# Side-chain substitutions in a minibinder against an SRPBCC domain-containing protein

The target, an SRPBCC domain-containing protein from Aestuariicella hydrocarbonica: MSTAGISCRFERAARTWASAALIHHSTFITRLNMAKDIVTSISVDIDAPASLVWQVLTDLERYGDWNPYTVRVESSMQLHEKVDLYLPKPDGSGELMMQREYLLCWEPQKRLSWGMKWLHPWLLGARRDQYLETLPDGKTRYYTTDRFSGLFTKAVMKNHGAWIKQGFDDVARQLKARAEALV

The starting binder, 64 residues long: MFFIFFLNDEEMFAELLKNLAKFRKEAKKSGKPPSKEDKEILKVIMKFAVEIQKRMKKKKKKKK

This is the structural model for those sequences.
């Protein structure tokens, strides 16, 4: 069984096993972890092929040129290895925050995903997915989501959900602009 | 490490205490012993709550 076998296509089976085992054995865990929520960006239709949009998304050295939400990313981009994300603080100071996550999905021209489980998955889990869909006219549809679970989900959404939404919408707009400029 | 982008220490501590209270209420109401997973959650919540409380006390001493 190769480590590459835990990809997006095996996610369903692996997630089902882990989730079923936890839910099956705990009533309190179910009630605590029932707090799940999602932030979803606008969808943009990009006048560029998925291969080019993917190139922009995976060109980590140039994130600071276009991505206002995550201005720097440091990673080998190997599945399950660290992905260090650098984001401007929401207070407007210009100071960067670093968030360590892990690569969860590498599906060229379709999906790029990373996420984290803070201390323990029951406290806070977060999964960011960036989706590409090739449209019949050759354009590429992009949108991105962040799925939260755990004890802190409600508080995170209340305090920062709107900020995350705005950031994701900005990413979608800037990715579109960047990719179309490179066509 | 803490997920500090989104919650400060006071907010995190308040959420942890709320969930501990919820756990006690459900355990008392159900009459069932906690499962293995419930014990693990409680242990994690308690450990983290103590850690944050310690940090909050340190901040208050500096402000006095």
């Amino acid at each position: 069984m190769s480590t590459a076998g835990i990809s997006c296509r095996f996610e369903r089976a692996a997630r089902t096993w882990a989730s079923a085992a936890l839910i099956h054995h705990s009533t309190f865990i179910t009630r605590l972890n029932m707090a799940k929520d999602i932030v979803t960006s606008i969808s943009v239709d990009i006048d560029a092929p998925a291969s080019l949009v993917w190139q922009v998304l995976t060109d980590l050295e140039r994130y600071g040129d276009w991505n206002p939400y995550t201005v720097r990313v440091e990673s080998s981009m190997q599945l399950h290895e660290k992905v260090d994300l650098y984001l401007p603080k929401p207070d407007g100071s210009g100071e960067l925050m670093m968030q360590r996550e892990y690569l969860l999905c590498w599906e060229p021209q379709k999906r790029l995903s990373w996420g984290m489980k803070w201390l323990h998955p029951w406290l806070l889990g977060a999964r960011r997915d960036q989706y590409l869909e090739t449209l019949p006219d050759g354009k590429t549809r992009y949108y991105t989501t962040d799925r939260f679970s755990g004890l802190f989900t409600k508080a995170v959404m209340k305090n920062h959900g709107a900020w995350i939404k705005q950031g994701f919408d900005d990413v979608a707009r800037q990715l579109k602009a960047r990719a179309e400029a490179l066509v | 490490m803490f997920f500090i982008f989104f919650l400060n220490d006071e907010e995190m501590f308040a959420e942890l205490l709320k969930n501990l209270a919820k756990f006690r209420k459900e355990a008392k109401k159900s009459g069932k012993p906690p499962s293995k997973e419930d014990k693990e959650i409680l242990k994690v919540i308690m450990k983290f709550a103590v850690e944050i409380q310690k940090r909050m006390k340190k901040k208050k001493k500096k402000k006095k």

The site was largely hydrophobic. The binder's N-terminal loop lay against target strand residues Met97 and Gln99 and a helical stretch from Phe152 to Ile164. Its first helix ran past target Phe152 and Leu151 toward Phe28 and Arg31, while its second met target Ser26, Ile29 and the segment from Trp118 to Leu123.

All structures and binding outcomes here were predicted by computer, and none was measured. Each design was made from, and compared with, the best one so far, called the parent.

1. For predicted binding to the target, Phe2→Met was inconsequential. This loop residue left target Leu119 and settled against Tyr69, Leu85 and Leu87 as the binder shifted. One set of hydrophobic contacts apparently replaced another of similar worth, and the starting design remained the parent.

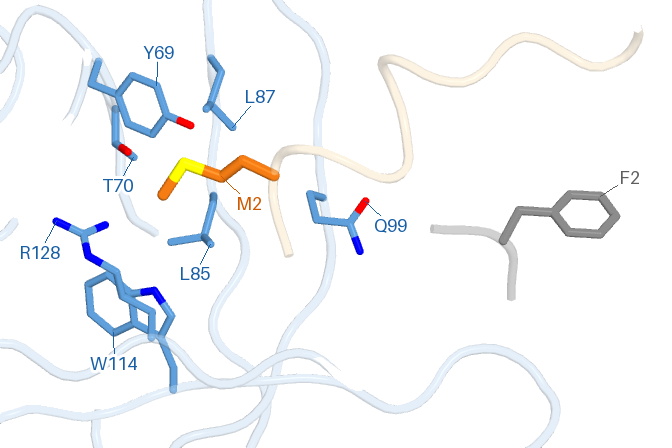
Phe2→Met near target Tyr69, Leu85 and Leu87, with the old binder overlaid on the new pose, the old side chain gray, the new one orange and target residues blue. In every panel, a dashed line is a polar contact in that particular model; some don't hold up in repeat predictions, and the text doesn't count them.

2. The Phe5→Met variant gained predicted affinity. The loop side chain kept target Met97 and exchanged Gln99 for Leu87, suggesting that flexible methionine suited this nonpolar patch better than a rigid ring. In the second helix, binder Ile45 moved from target Leu151 to Trp122, and binder Val44 lost target Leu123. This design became the parent.

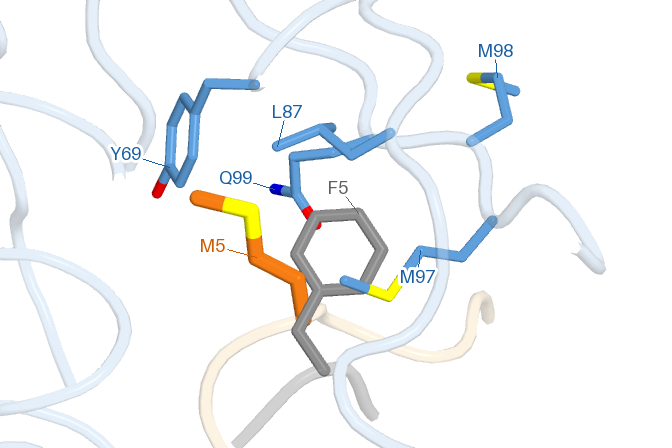
Phe5→Met beside target Leu87, Met97 and Gln99.

3. Leu7→Glu + Phe23→Arg greatly weakened modelled binding. In the parent, loop residue Leu7 had rested on target Phe152, Ala155 and Val156, and first-helix Phe23 on target Phe28. The variant could not be placed reliably. Putting charges against two hydrophobic patches was probably costly, although their separate effects could not be told apart.

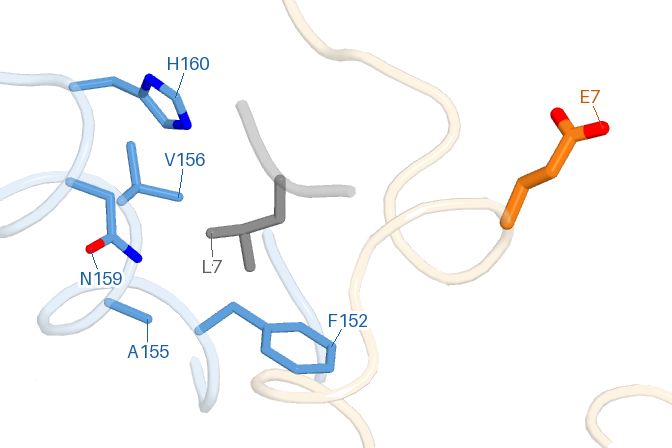
Leu7→Glu overlaid on the parent's pose, near target Phe152, Ala155 and Val156.

4. Judged against the parent, the Glu15→Tyr variant's predicted hold on the target was looser. From the first helix, tyrosine kept target Phe152, added Leu151 and Ala155, and hydrogen-bonded to the Leu151 backbone. However, binder Leu7 lost target Ala155 and Val156, where binder Phe3 moved in. The bulky ring may have won its contacts at the expense of a better loop arrangement.

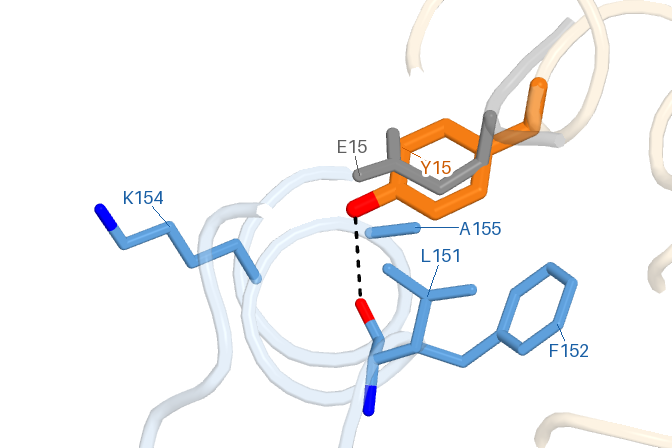
Glu15→Tyr with target Leu151, Phe152 and Ala155.

5. With Ser35→Ala included, the binder was expected to track the parent closely. Ser35, in the loop between the helices, had only grazed target Ser26, and alanine made no lasting contact. Despite some repacking elsewhere, the hydroxyl seemed to matter little. The substitution was not kept.

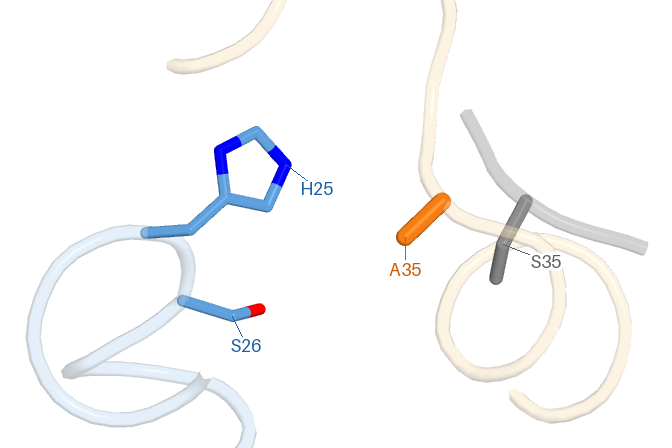
Ser35→Ala near target His25 and Ser26.

6. For computed binding, Glu26→Gln + Glu37→Arg was harmful. Binder Glu26, in the first helix, had formed a salt bridge with target Arg31, whereas glutamine found no steady partner. Arg37, in the second helix, merely brushed target Trp122. The binder shifted, losing contacts with target Phe28 and Leu32. Releasing Arg31 was a plausible cause, but the pair did not isolate it.

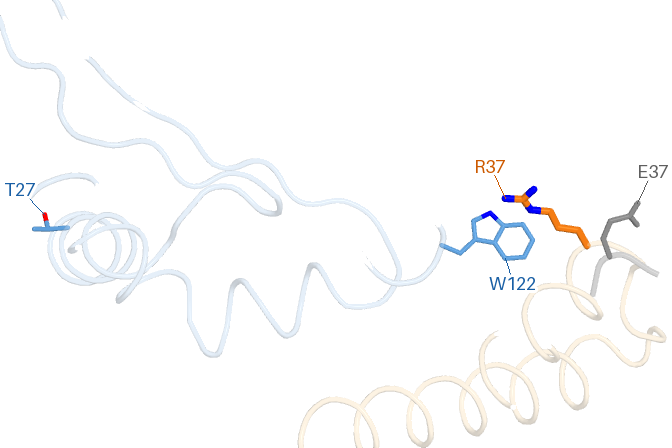
Glu37→Arg near target Thr27 and Trp122.

7. The Glu26→Lys variant lost predicted affinity. Lysine put a positive charge near target Arg31 and kept neither the salt bridge nor the packing. The pose shifted again: binder Asn19 left target Leu32, and binder Phe23 and Asp38 lost contacts with target Phe28. That one substitution repeated these losses suggested that contact with Arg31 helped seat this end of the binder.

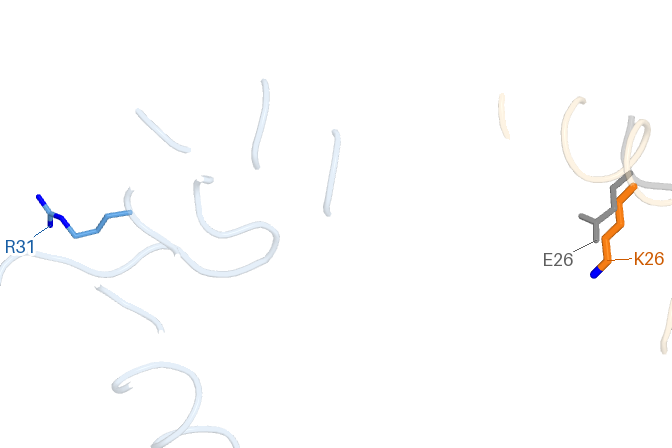
Glu26→Lys beside target Arg31.

8. Glu15→Ala strengthened modelled binding. Alanine still touched target Phe152, and binder Glu11, one turn away, gained packing and a hydrogen bond with target His160, although binder Phe48 lost target Phe152. Taken with the tyrosine result, this suggested that a small nonpolar side chain fitted best here. The design, carrying Met5 and Ala15, became the parent.

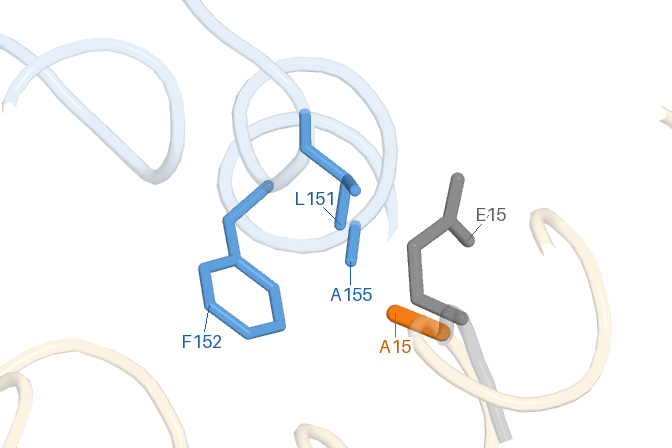
Glu15→Ala with target Leu151, Phe152 and Ala155.

9. Compared with the parent, the Phe23→Val variant had a looser computed hold. Valine kept target Phe28 and added Leu32, but the binder moved, its Phe6 trading target Phe148 and Val156 for Met97 and His160. The aromatic ring at position 23 may have helped set a pose on which the distant loop depended.

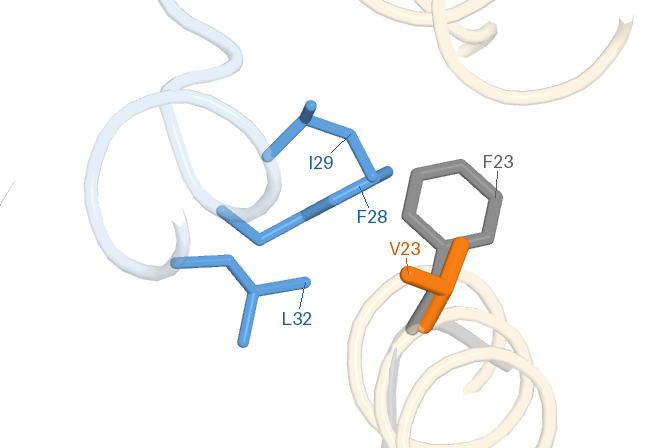
Phe23→Val near target Phe28, Ile29 and Leu32, with the old binder overlaid on the new pose.

10. For predicted binding, Leu7→Met was very harmful. Methionine retained target Phe152 and Ala155 but lost Val156. Its neighbours suffered too, binder Met5 losing target Leu87 and binder Phe6 losing target Phe148 and Val156. Hydrophobicity alone seemed insufficient, and leucine's branched shape probably kept the loop seated.

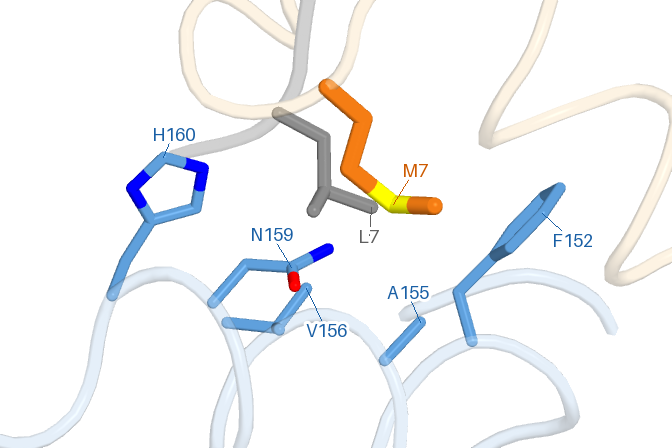
Leu7→Met beside target Phe152, Ala155 and Val156.

11. The Asn19→Tyr variant lost a great deal of predicted affinity. This first-helix position kept target Leu151 and added Leu32, while binder Glu11 switched its hydrogen bond from target His160 to Asn159, and binder Met5 lost a contact with target Gln99. The larger ring may have disturbed the helix's fit, but the contacts did not fully explain so large a loss.

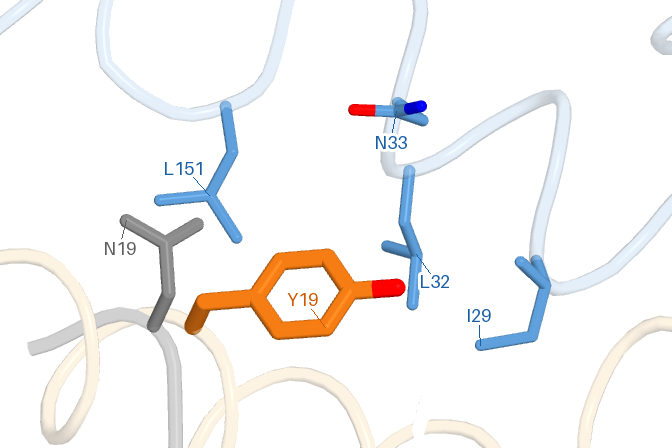
Asn19→Tyr with target Leu32, Asn33 and Leu151.

12. Phe3→Tyr + Ile45→Leu weakened computed binding. Loop position 3 hardly engaged the target with either ring. In the second helix, Leu45 kept target Trp122 but exchanged Leu151 for Phe28. Elsewhere, binder Met12 replaced Phe2 against target Trp118, and binder Phe48 traded target Leu123 for Phe152. These mixed changes singled out neither substitution.

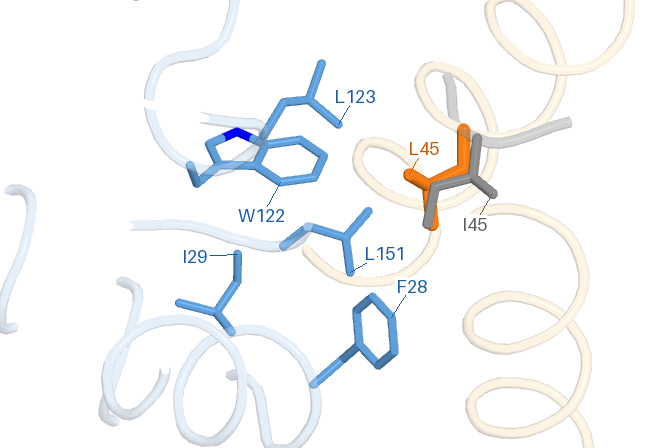
Ile45→Leu among target Phe28, Trp122 and Leu151.

13. Set against the parent, the Phe2→Tyr + Val44→Met variant's modelled hold was looser. Binder Phe2 had lain against target Trp118, which the more polar tyrosine only skimmed. Met44, in the second helix, kept valine's target partners, His120 and Trp122. Binder Lys22 also came near target Lys154, a possible repulsion, but the cost could not be assigned to either substitution.

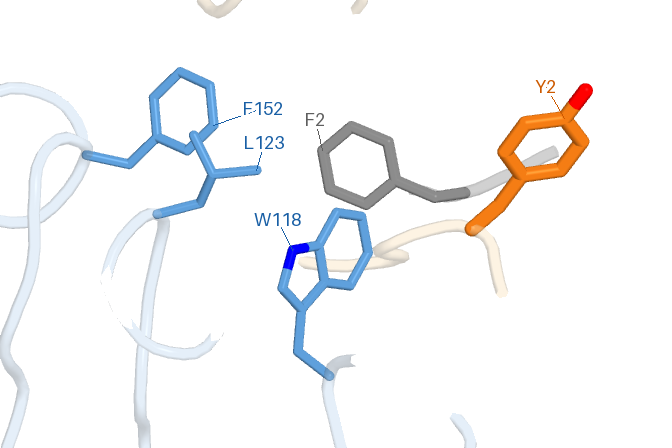
Phe2→Tyr near target Trp118, Leu123 and Phe152.

14. With Phe3→Leu in place, the binder was expected to perform much like the parent. Phenylalanine had made only glancing contact with target Gln99 and Trp118, as leucine did with Met98 and Gln99. This loop position apparently had no need of a ring. The parent was retained.

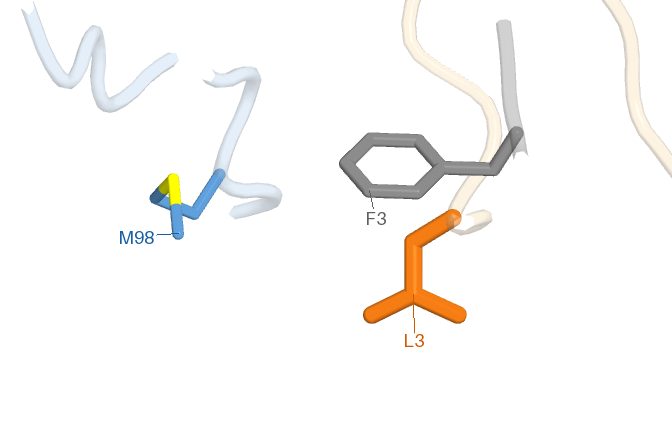
Phe3→Leu near target Met98, with the old binder overlaid on the new pose.

15. For modelled binding, Leu16→Ile + Glu26→Ala was harmful. Position 16, in the first helix, still met target Phe152. Binder Glu26 had only brushed target Phe28 in this parent, so alanine, which made no steady contact, removed no salt bridge. Binder Glu11 lost its packing against target His160. Isoleucine's β-branch may have suited the helix less well, though it was not tested alone.

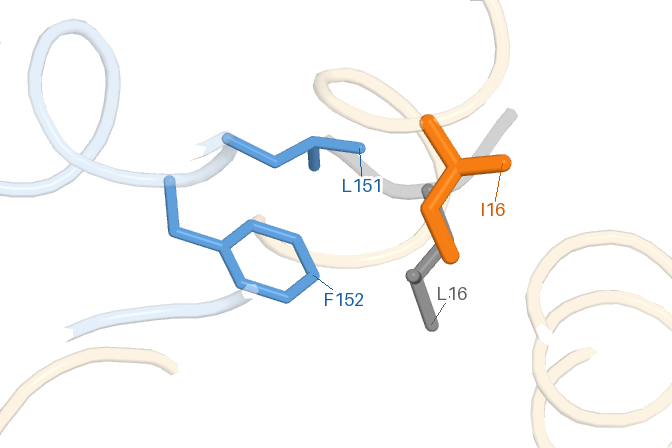
Leu16→Ile beside target Leu151 and Phe152.

16. The Leu7→Ala variant suffered a large loss of predicted affinity, and no dependable binding pose emerged. A methyl group presumably could not cover the surface that leucine had occupied on target Phe152, Ala155 and Val156. Like the methionine result, this pointed to a strict requirement for size and shape.

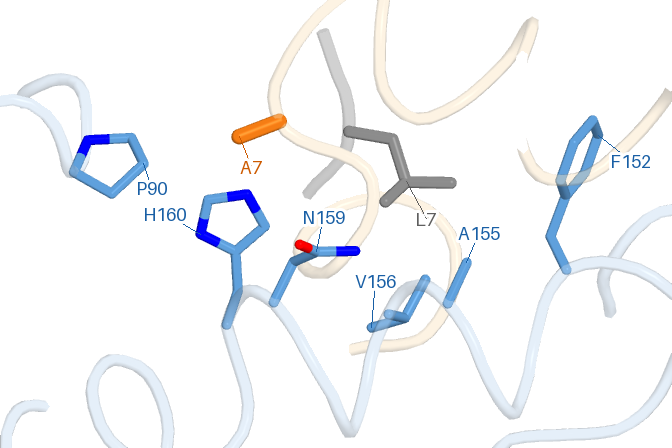
Leu7→Ala overlaid on the parent's pose, near target Phe152, Ala155 and Val156.

17. Glu26→Ile + Phe48→Leu strengthened predicted binding. Where glutamate had grazed target Phe28, isoleucine leaned on target Arg31, perhaps along its aliphatic stem, restoring that contact without a charge. In the second helix, Leu48 kept target Leu123 and exchanged His120 for Phe152. Either or both could have supplied the gain, which came despite binder Lys22 approaching target Lys154. This design became the parent.

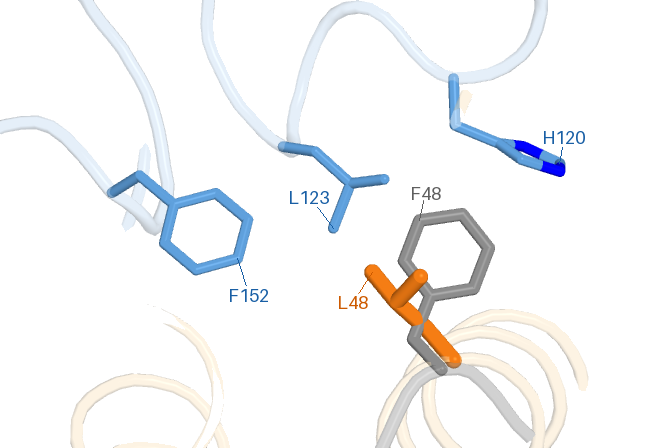
Phe48→Leu among target His120, Leu123 and Phe152.

18. Judged against the parent, the Leu16→Tyr variant's computed hold was far looser. Leucine had touched both target Leu151 and Phe152, but tyrosine kept only the latter, and binder Met12 and Leu48 both lost that ring. The larger, more polar side chain probably crowded this hydrophobic cluster. New contacts from binder Phe3 to target Met116 and Leu124 did not compensate.

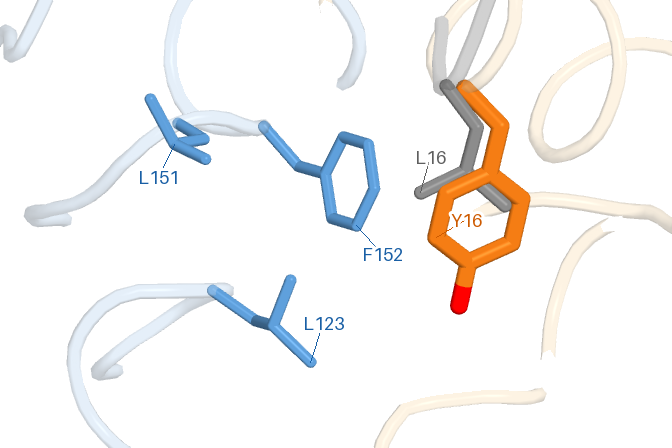
Leu16→Tyr with target Leu123, Leu151 and Phe152.

The best overall was design 17, carrying Phe5→Met + Glu15→Ala + Glu26→Ile + Phe48→Leu, and it was predicted to bind far better than the starting design.

Its sequence: MFFIMFLNDEEMFAALLKNLAKFRKIAKKSGKPPSKEDKEILKVIMKLAVEIQKRMKKKKKKKK

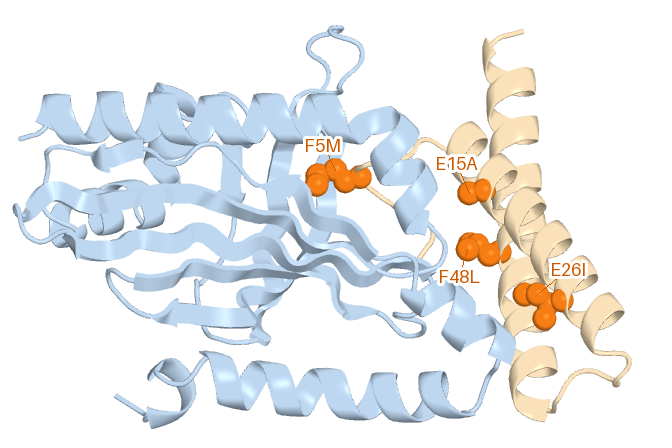
The final complex, with the target pale blue, the binder pale orange and the side chains that differ from the start as orange spheres.

The predictions favored a closely fitted hydrophobic cluster around target Phe152, built from binder Ile4, Leu7, Met12, Ala15, Leu16 and Leu48. They preferred leucine at positions 7 and 16 and a small nonpolar residue at 15. Alongside, they favored flexible Met5 against target Leu87 and Met97. Binder Phe6 lay on target Phe148, Val156 and Ile164, and binder Glu11 hydrogen-bonded to target His160, though neither position was varied.

At the other end, the predictions favored aromatic Phe23 against target Phe28, and a residue at binder position 26 able to contact target Arg31, with isoleucine tested only together with Leu48. Aliphatic Ile41, Val44 and Ile45 of the binder covered target Trp122. Binder positions 2, 3 and 35 tolerated the single nonpolar substitutions tried.

The changes to avoid, by these predictions, were any reshaping of binder Leu7, tyrosine at 15, 16 or 19, valine at 23, lysine at 26, and charges facing the hydrophobic patches. Extra contacts at one position often accompanied weaker predicted binding, so the favored side chains were generally those that fitted while leaving the N-terminal loop and the cluster around target Phe152 in place.